User: The target is an MJ0042 family finger-like domain-containing protein from Variovorax.

Target sequence, whose residues take no prefix: MALEKMLEVLRERLDVEKARDSQKAVWQAFWNEAQKESGKPIPCPFCFVHTNQVNRIIPLPNEGKVARGRCEVCRNEYRWPDADA

Starting antibody Fv, numbered sequentially along its heavy (H:) and light (L:) chains: VH: DVQLQESGPSLVKPSQTLSLTCSVTGDTSGFPFWSWIRKFPGNRLEYMGYVQIDGSTVYNPSLKSRISITRDTSKNQYYLDLNSVTTEDTATYYCANNGLAYWGQGTLVTVSA VL: DIVLTQSPATLSVTPGNSVSLSCRASQSVRRVLHWYQQKSHESPRLLIKFISQSVSGIPSRFSGSGSGTDFTLSINSVETEDFGMYFCQQSYSDPFTFGGGTKLEIK

The two are predicted to dock like this:
Amino acid sequence: MALEKMLEVLRERLDVEKARDSQKAVWQAFWNEAQKESGKPIPCPFCFVHTNQVNRIIPLPNEGKVARGRCEVCRNEYRWPDADA
Amino acid sequence: DVQLQESGPSLVKPSQTLSLTCSVTGDTSGFPFWSWIRKFPGNRLEYMGYVQIDGSTVYNPSLKSRISITRDTSKNQYYLDLNSVTTEDTATYYCANNGLAYWGQGTLVTVSA
Amino acid sequence: DIVLTQSPATLSVTPGNSVSLSCRASQSVRRVLHWYQQKSHESPRLLIKFISQSVSGIPSRFSGSGSGTDFTLSINSVETEDFGMYFCQQSYSDPFTFGGGTKLEIK
Repeated sequence: MALEKMLEVLRERLDVEKARDSQKAVWQAFWNEAQKESGKPIPCPFCFVHTNQVNRIIPLPNEGKVARGRCEVCRNEYRWPDADA
Repeated sequence: DVQLQESGPSLVKPSQTLSLTCSVTGDTSGFPFWSWIRKFPGNRLEYMGYVQIDGSTVYNPSLKSRISITRDTSKNQYYLDLNSVTTEDTATYYCANNGLAYWGQGTLVTVSA
Repeated sequence: DIVLTQSPATLSVTPGNSVSLSCRASQSVRRVLHWYQQKSHESPRLLIKFISQSVSGIPSRFSGSGSGTDFTLSINSVETEDFGMYFCQQSYSDPFTFGGGTKLEIK
């Protein structure tokens, strides 16, 4: 549930940053690896599009029912619903 | 701990194809893009293009009809082919990676008859 | 193509003094503007990313600022090892482009 909403928000950010379809596919592959292995980074979509780097989104404390994460490099913040929190 | 090394001929004749190899060592699992850049005499830098790990490419439009960037993941190697070269393609050629944070040492390619 | 215009082309400075290098974009690159140093016989080195963000291993005397289309690299108290070429680079829009460079040399 929360991961599905997070994925939605991050993929929407790829669209906002005008990622090509091939960039989205490669980004998705890194997202999928992060789900399989503890410690693999959840990739920041902004850095992926604009620096060609896989940079980690760091979780932040929730604000009520809103989950938050911030890229440790570009410091863009991402927010998604976390109804289970 | 990623190292990049360019290799290939230092002299190419006009109308031939310039072919270069970028050999990469170290852990590249987090590096989705592999770029080629060149520096002309007079210190002008040109971003030539890149290949992604899925094989898709983006090229500078000024080179689109002449450039090919490819990869061999089993050898950890990335290739530049530039067709129909002229003396204006004389430059130092670099491969680069990870948001241009890692660069090879560069290789000077001279195009002359 | 987004044209990045760097000025001055050459900047002469006595070590110990501070300098500022200008980069102007032909259209907005938002925050996606980076700075590189290249010394003689070396490959380019990333100094500053996203206008003003520090890079690990780069001396704190290097800093970046700006917004929109006007950007500045500042070197506080220039050291002899700082002489060389400086380039700005944008990766907001394809094709990615570099500025023409500023040569920093000893006065």

Expert: The structures and binding effects are predictions rather than measurements, and they may be mistaken.

User: What happens with H:Phe33Tyr, H:Gln52Phe and L:Gln53Phe?

Expert: Predicted binding is reduced, so the starting design remains the parent sequence. The edits add a hydroxyl in CDR-H1 and aromatic rings in CDR-H2 and CDR-L2. Neither design can be placed reliably on the target, so contacts offer no explanation.

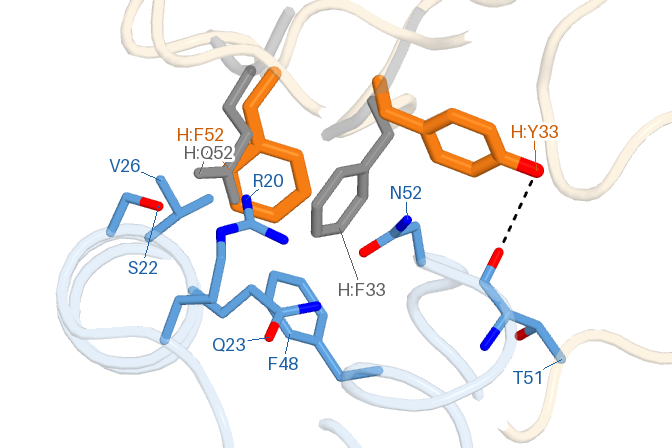
H:Gln52Phe and H:Phe33Tyr are shown with Gln23, Phe48 and Asn52, with old side chains gray, new ones orange and target residues blue. Only one of the repeated predictions is pictured each time, with dashes for its possible hydrogen bonds; some don't hold up in repeat predictions, and the text doesn't count them.

User: What about H:Val58Ser, H:Asn98Leu and H:Gly99Ala?

Expert: This mutant is a poorer predicted binder and is set aside. CDR-H2 becomes more polar and CDR-H3 more hydrophobic, but the binding geometry remains too uncertain to interpret.

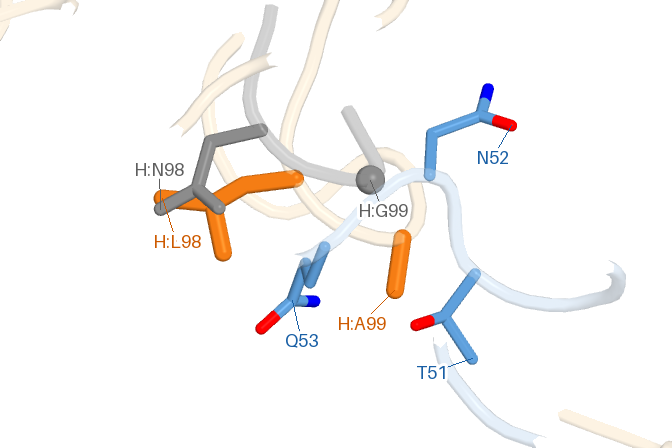
H:Gly99Ala and H:Asn98Leu appear with target Thr51, Asn52 and Gln53.

User: And L:Lys49Tyr, L:Gln53Phe and L:Ser91Asn?

Expert: Predicted binding is improved, and this becomes the parent sequence. A defined interface now emerges. Framework residue L:Tyr49 rests against Val73, while L:Phe53 grazes Val73 and Cys74. In CDR-L3, L:Asn91 lies against His50 and hydrogen-bonds to its backbone. The new rings may suit the nonpolar patch around Val73, though no single edit can take the credit.

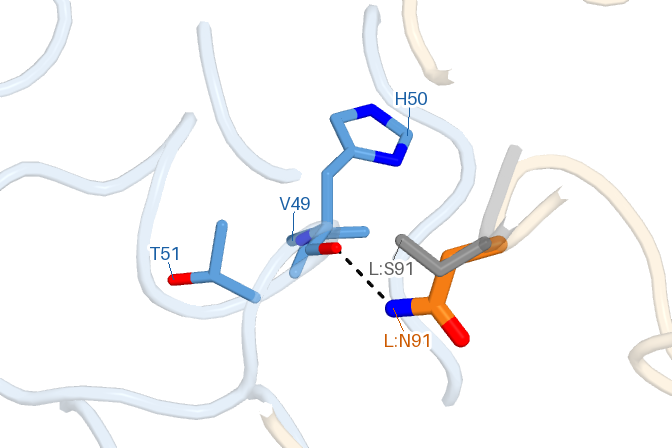
L:Ser91Asn is shown with target Val49, His50 and Thr51.

User: What do H:Gly30Tyr and the reversal L:Asn91Ser do?

Expert: They are predicted to strengthen binding, and both carry forward. In CDR-H1, glycine's backbone hydrogen bond with Val54 gives way to a tyrosine nestled against Phe30, Pro41 and Val54, plausibly a good hydrophobic seat for a ring. L:Ser91 gives up asparagine's packing but keeps the bond to the His50 backbone. Elsewhere, H:Gln52 shifts its hydrogen bond from the side chain of Ser22 to the backbone.

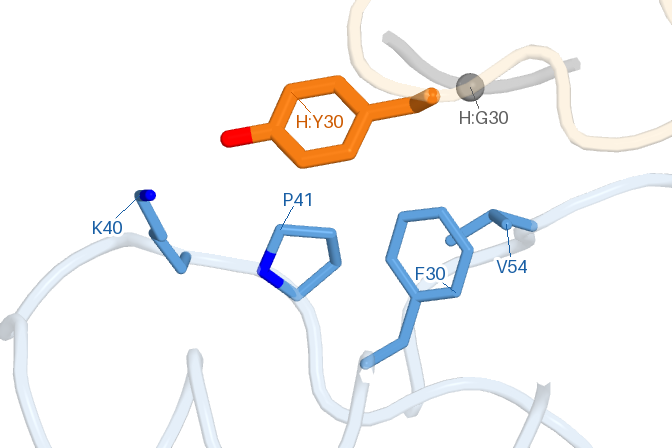
H:Gly30Tyr appears with target Phe30, Pro41 and Val54.

User: How does the mutant with H:Phe33Tyr, H:Gln52Phe and L:Val32Leu fare?

Expert: It is a much poorer predicted binder and is dropped. In the parent sequence, H:Phe33 contacts Gln23, Phe48 and Asn52, H:Gln52 hydrogen-bonds to Arg20 and Ser22, and L:Val32 in CDR-L1 meets Phe46 and His50. Enlarging all three may crowd the interface, but the mutant has no dependable placement to confirm that.

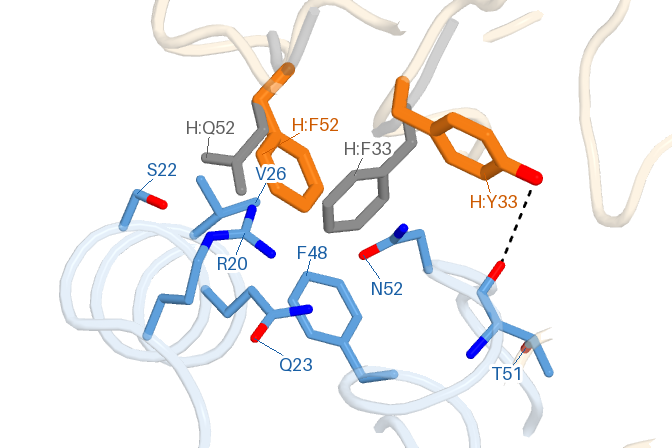
H:Gln52Phe and H:Phe33Tyr are drawn with target Arg20, Ser22, Gln23 and Phe48.

User: Suppose the edits are H:Phe33Tyr, L:Arg31Asn and L:Tyr49Lys.

Expert: The predicted effect is strongly negative, so the parent sequence stays. L:Arg31 hydrogen-bonds to Asn76 and the Cys74 backbone, whereas the shorter asparagine only brushes Phe46. H:Tyr33 turns packing against Gln23 into a hydrogen bond, L:Lys49 still meets Val73, and H:Tyr30 loses Val54. Losing arginine's reach may be part of the cost.

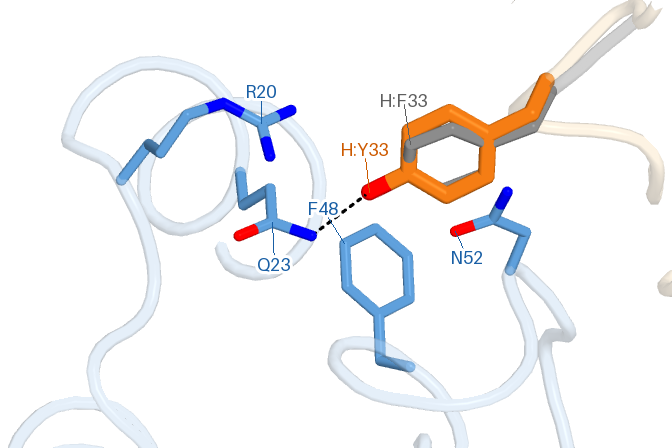
H:Phe33Tyr is shown with target Gln23, Phe48 and Asn52.

User: What follows from H:Ser56Gln, L:Arg30His and L:Arg31Gln?

Expert: Predicted binding is greatly reduced, and none is kept. H:Gln56 touches Ser22 more fully than serine does, but both edited CDR-L1 positions disengage. That removes the hydrogen bonds of L:Arg31 and the salt bridge from L:Arg30 to Glu17. These losses probably outweigh any relief of repulsion between L:Arg30 and nearby Arg13.

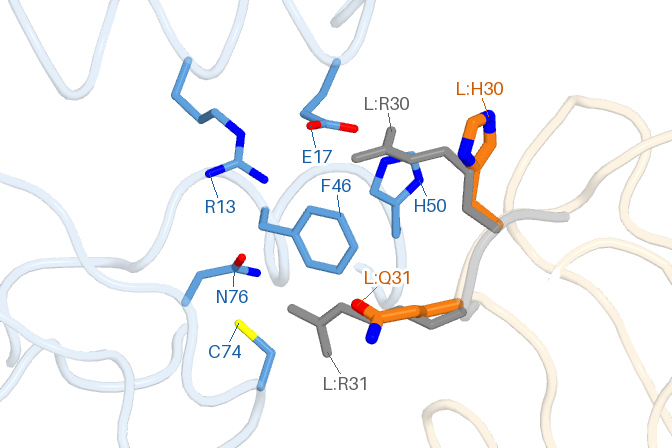
L:Arg31Gln and L:Arg30His appear with target Arg13, Glu17, Cys74 and Asn76.

User: How about H:Phe33Leu, H:Ile53Gly and H:Ser56Tyr?

Expert: These are predicted to weaken binding considerably and are discarded. H:Leu33 keeps Asn52 but loses Gln23 and Phe48, and glycine removes the side chain with which H:Ile53 covers Val26 and Phe30. H:Tyr56 gains packing against Arg20 and Ser22, yet H:Val58 loses Arg20 and H:Pro32 loses Phe30. Poorer coverage of the target's hydrophobic helical surface is a likely cause.

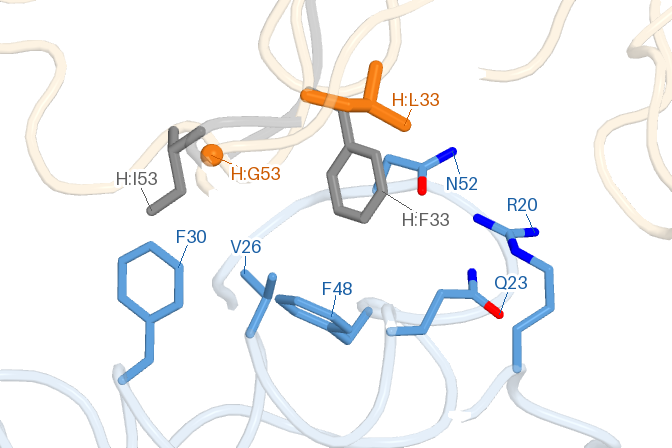
H:Phe33Leu and H:Ile53Gly are drawn with target Val26, Phe30, Phe48 and Asn52.

User: What comes of H:Gln52Phe, H:Leu100Phe and L:Tyr49Arg?

Expert: This mutant is a better predicted binder and becomes the parent sequence. H:Phe52 trades glutamine's hydrogen bonds for broad packing against Ser22, Gln23, Val26, Phe48 and Asn52. Meanwhile H:Phe33 releases Gln23 and Phe48, and H:Pro32 exchanges Phe30 for Asn52. L:Arg49 preserves the Val73 contact, and H:Phe100, like the leucine it replaces, makes no lasting contact.

The ring of H:Phe52 is an appealing explanation. However, the same edit occurs in two poorer mutants, so any benefit appears to depend on the surrounding sequence.

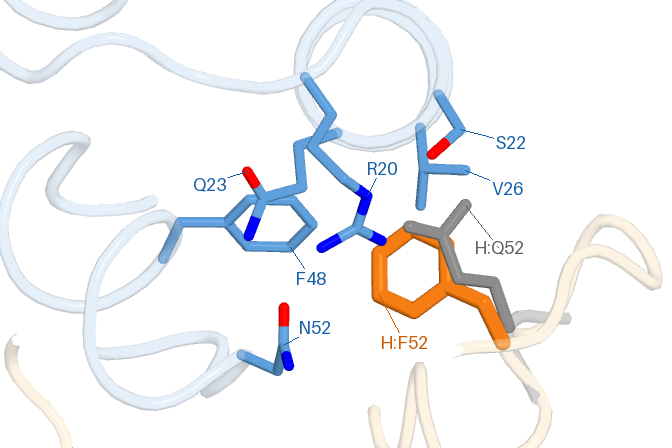
H:Gln52Phe is shown with target Ser22, Gln23, Val26, Phe48 and Asn52.

User: And H:Pro32Trp, H:Gly99Gln and L:Phe53Glu?

Expert: Predicted binding is sharply reduced, leaving the parent sequence in place. Before the edits, H:Pro32 fits against Phe48, Asn52 and Val54, H:Gly99 skims Thr51 and Gln53, and L:Phe53 lies along Cys74 and Arg75. Afterward the antibody has no clear position on the target. Added bulk in tight spaces, or a charge replacing a packing ring, could be responsible.

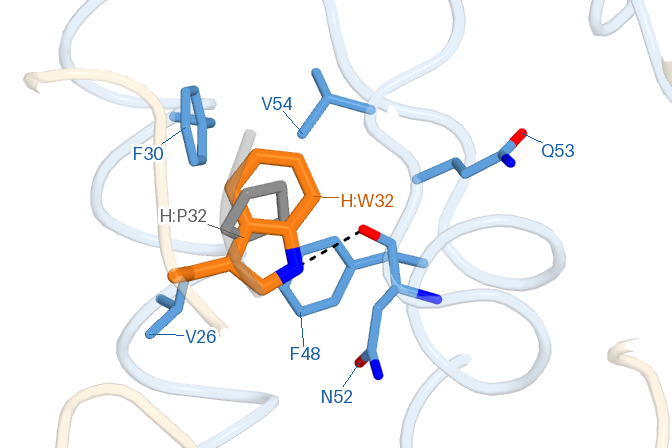
H:Pro32Trp appears with target Phe48, Asn52 and Val54.

User: What if H:Tyr30Gly, L:Arg49Lys and L:Phe53Gln restore those starting residues?

Expert: The result is a far poorer predicted binder, which is not retained. H:Gly30 loses Pro41 and only grazes Phe30 and Val54. L:Gln53 holds Arg75 but loses Cys74, while L:Lys49 stays against Val73. This fits the idea that the two rings supply useful packing, although the lysine may also contribute to the decline.

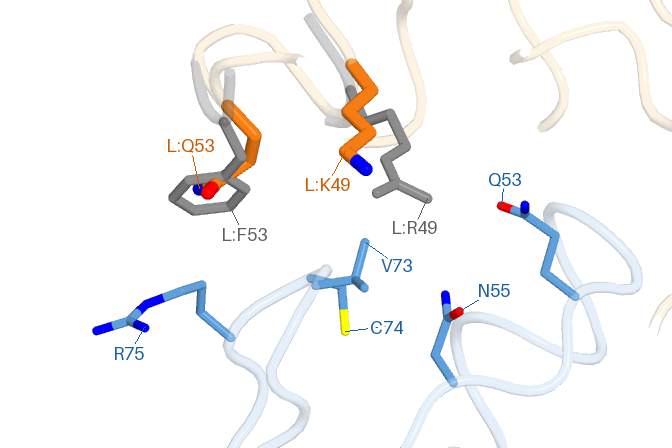
L:Phe53Gln and L:Arg49Lys are drawn with target Val73, Cys74 and Arg75.

User: How do H:Phe33Tyr and L:Arg49Lys behave as a pair?

Expert: Their predicted effect is strongly negative, and neither is adopted. H:Tyr33 keeps Asn52 and adds both packing against Thr51 and a hydrogen bond to its backbone. L:Lys49 touches Val73 just as arginine does. The contacts do not account for this outcome.

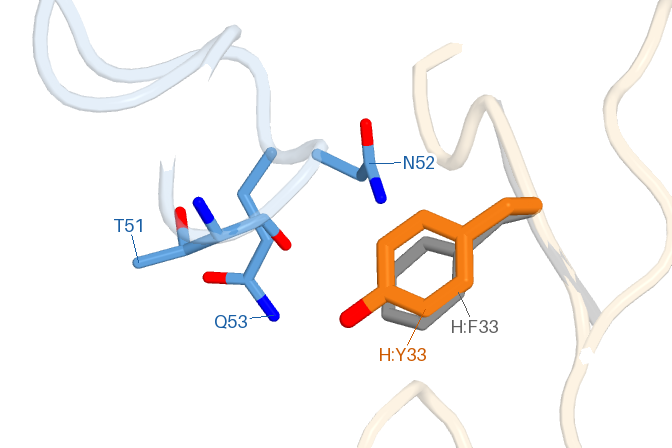
H:Phe33Tyr is shown with target Thr51, Asn52 and Gln53.

User: What about H:Asp54Tyr, L:Phe50Met and L:Phe53Arg?

Expert: They are predicted to weaken binding greatly, so the parent sequence stands. There, H:Asp54 touches Val26, L:Phe50 spreads across Phe46, Cys47, Thr51, Val73 and Cys74, and L:Phe53 continues onto Arg75. Flexible side chains may replace these flat CDR-L2 rings poorly, and arginine could repel Arg75. This is tentative, because the mutant's binding geometry is unresolved.

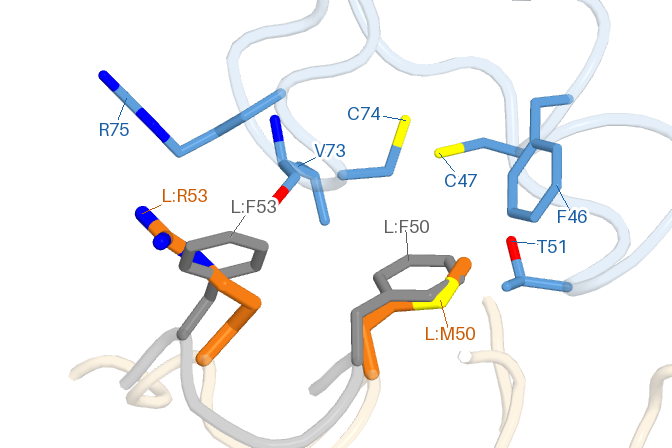
L:Phe50Met and L:Phe53Arg appear with target Phe46, Cys47, Val73, Cys74 and Arg75.

User: What is the effect of H:Phe33Leu, L:Ser91Asn and L:Tyr92Phe?

Expert: Predicted binding is much reduced, and the edits are dropped. Each position keeps its partner: H:Leu33 meets Asn52, L:Asn91 bonds to the His50 backbone, and L:Phe92 leans on His50. Elsewhere H:Asp54 loses Val26, but that hardly explains so large a decline.

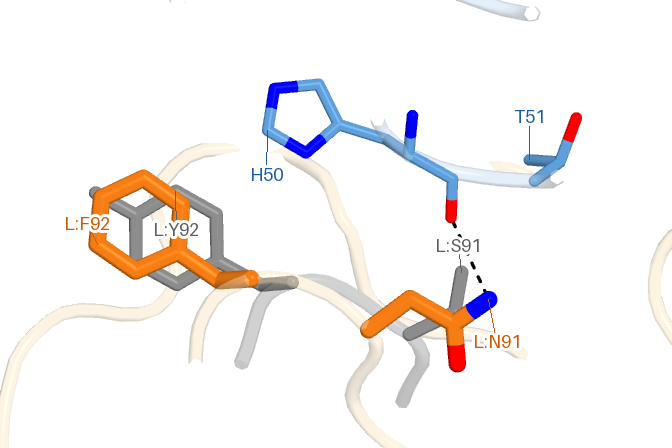
L:Ser91Asn and L:Tyr92Phe are drawn with target His50 and Thr51.

User: And H:Asp54Arg, H:Gly99Ala and L:Ser91Gln?

Expert: This is a much poorer predicted binder and goes no further. The edits reverse a charge beside Val26, add a methyl group near Thr51 and Gln53, and lengthen the side chain that bonds to the His50 backbone. These sites may prefer small residues, but no trustworthy arrangement of the complex emerges to show why.

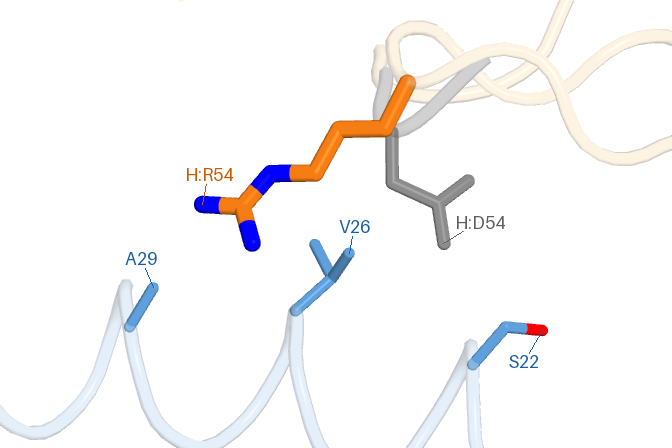
H:Asp54Arg is shown with target Ser22, Val26 and Ala29.

User: How do H:Pro32Val, H:Val58Trp and L:Ser91Glu turn out?

Expert: The predicted effect is negative, and the parent sequence is retained. H:Val32 keeps Phe48 and Asn52 while swapping Val54 for Phe30. Despite its size, H:Trp58 loses valine's contact with Arg20, and H:Asp54 parts from Val26. L:Glu91 touches Thr51 but forfeits the His50 backbone bond, perhaps because a carboxylate cannot donate a hydrogen bond as serine can.

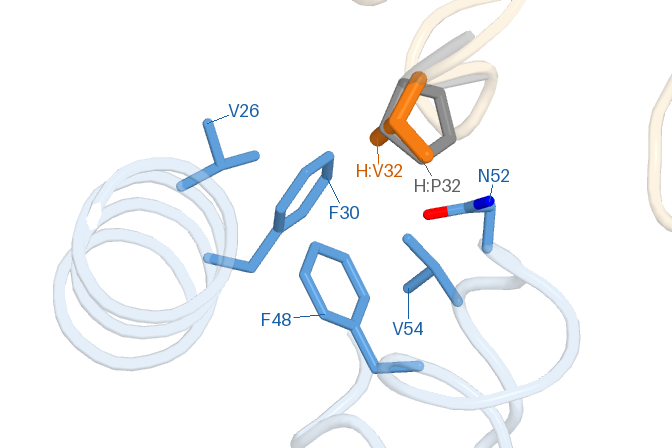
H:Pro32Val appears with target Phe30, Phe48, Asn52 and Val54.

User: What happens with H:Phe31Ile, H:Phe33Tyr and L:Phe96Asn?

Expert: Predicted binding is improved, and all three join the parent sequence. Neither H:Phe31 nor H:Ile31 engages the target steadily, H:Tyr33 keeps the Asn52 contact, and L:Asn96 gives up a faint touch on His50. The edited sites therefore explain little. Elsewhere, L:Arg49 leaves Val73 and hydrogen-bonds to target Gln53, so the gain may be indirect. H:Phe33Tyr also occurs in several poorer mutants, a reminder that a group's outcome is no verdict on each member.

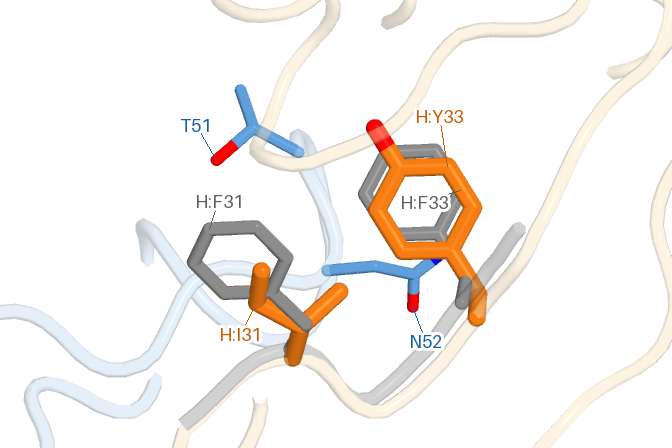
H:Phe33Tyr and H:Phe31Ile are drawn with target Thr51 and Asn52.

User: What do H:Ile53Pro and L:Arg49Lys do?

Expert: They are predicted to weaken binding substantially and are not carried forward. L:Lys49 settles against Val73 without arginine's hydrogen bond to Gln53. H:Pro53 keeps the Val26 contact, but H:Tyr30 loses Phe30 and Val54. Proline may reshape the neighboring loops, and lysine lacks arginine's broad hydrogen-bonding group, but the two effects cannot be separated.

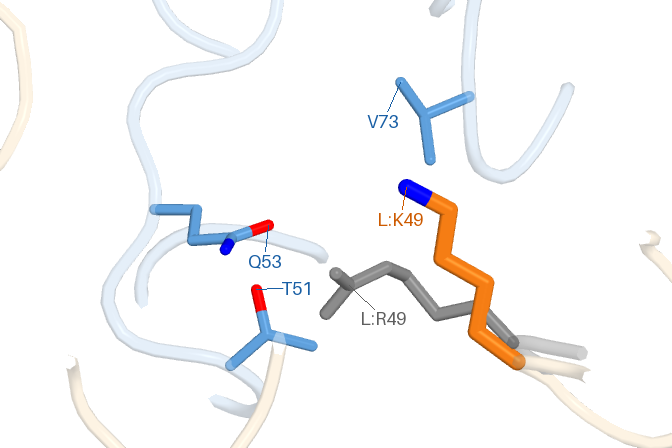
L:Arg49Lys is shown with target Thr51, Gln53 and Val73.

User: Which design is best overall?

Expert: It is the current parent sequence, a far better predicted binder than the starting design, with a confidently modelled interface. Relative to the start, it carries H:Gly30Tyr, H:Phe31Ile, H:Phe33Tyr, H:Gln52Phe, H:Leu100Phe, L:Lys49Arg, L:Gln53Phe and L:Phe96Asn.

Its sequence is: VH: DVQLQESGPSLVKPSQTLSLTCSVTGDTSYIPYWSWIRKFPGNRLEYMGYVFIDGSTVYNPSLKSRISITRDTSKNQYYLDLNSVTTEDTATYYCANNGFAYWGQGTLVTVSA VL: DIVLTQSPATLSVTPGNSVSLSCRASQSVRRVLHWYQQKSHESPRLLIRFISFSVSGIPSRFSGSGSGTDFTLSINSVETEDFGMYFCQQSYSDPNTFGGGTKLEIK

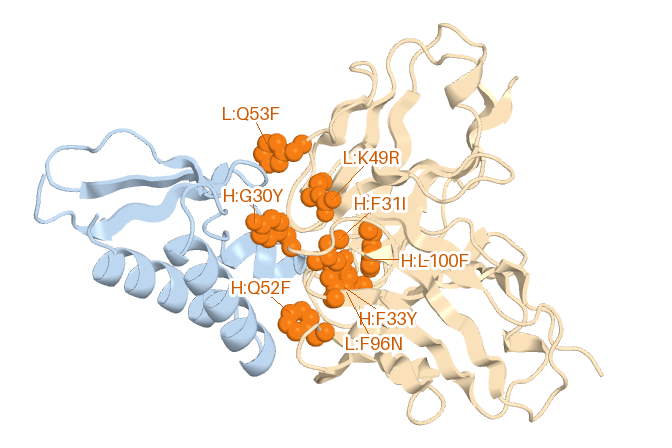
The whole final complex shows the target in pale blue and the binder in pale orange, with side chains that differ from the start as orange spheres.

User: What does this target want from a binder?

Expert: The predictions favor aromatic side chains over its nonpolar patches: H:Tyr30 against Phe30, Pro41 and Val54, H:Phe52 against Val26 and Phe48, and L:Phe50 and L:Phe53 around Cys74. Compact H:Pro32, hydrophobic H:Ile53 and L:Val32, and the rings of H:Tyr33 and L:Tyr92 complete the packing.

They also favor well-placed polar groups. L:Arg30 pairs with Glu17, L:Arg49 and H:Asn98 bond to Gln53, H:Tyr50 bonds to Arg20 and Asn52, and small L:Ser91 reaches the His50 backbone.

The predictions disfavor removing the CDR-L1 arginines or CDR-L2 rings, enlarging H:Pro32, H:Asp54 or H:Gly99, replacing H:Ile53 with glycine or proline, and introducing H:Leu33 or L:Lys49. Every mutant combines edits, so these preferences are inferences that may shift with the surrounding sequence.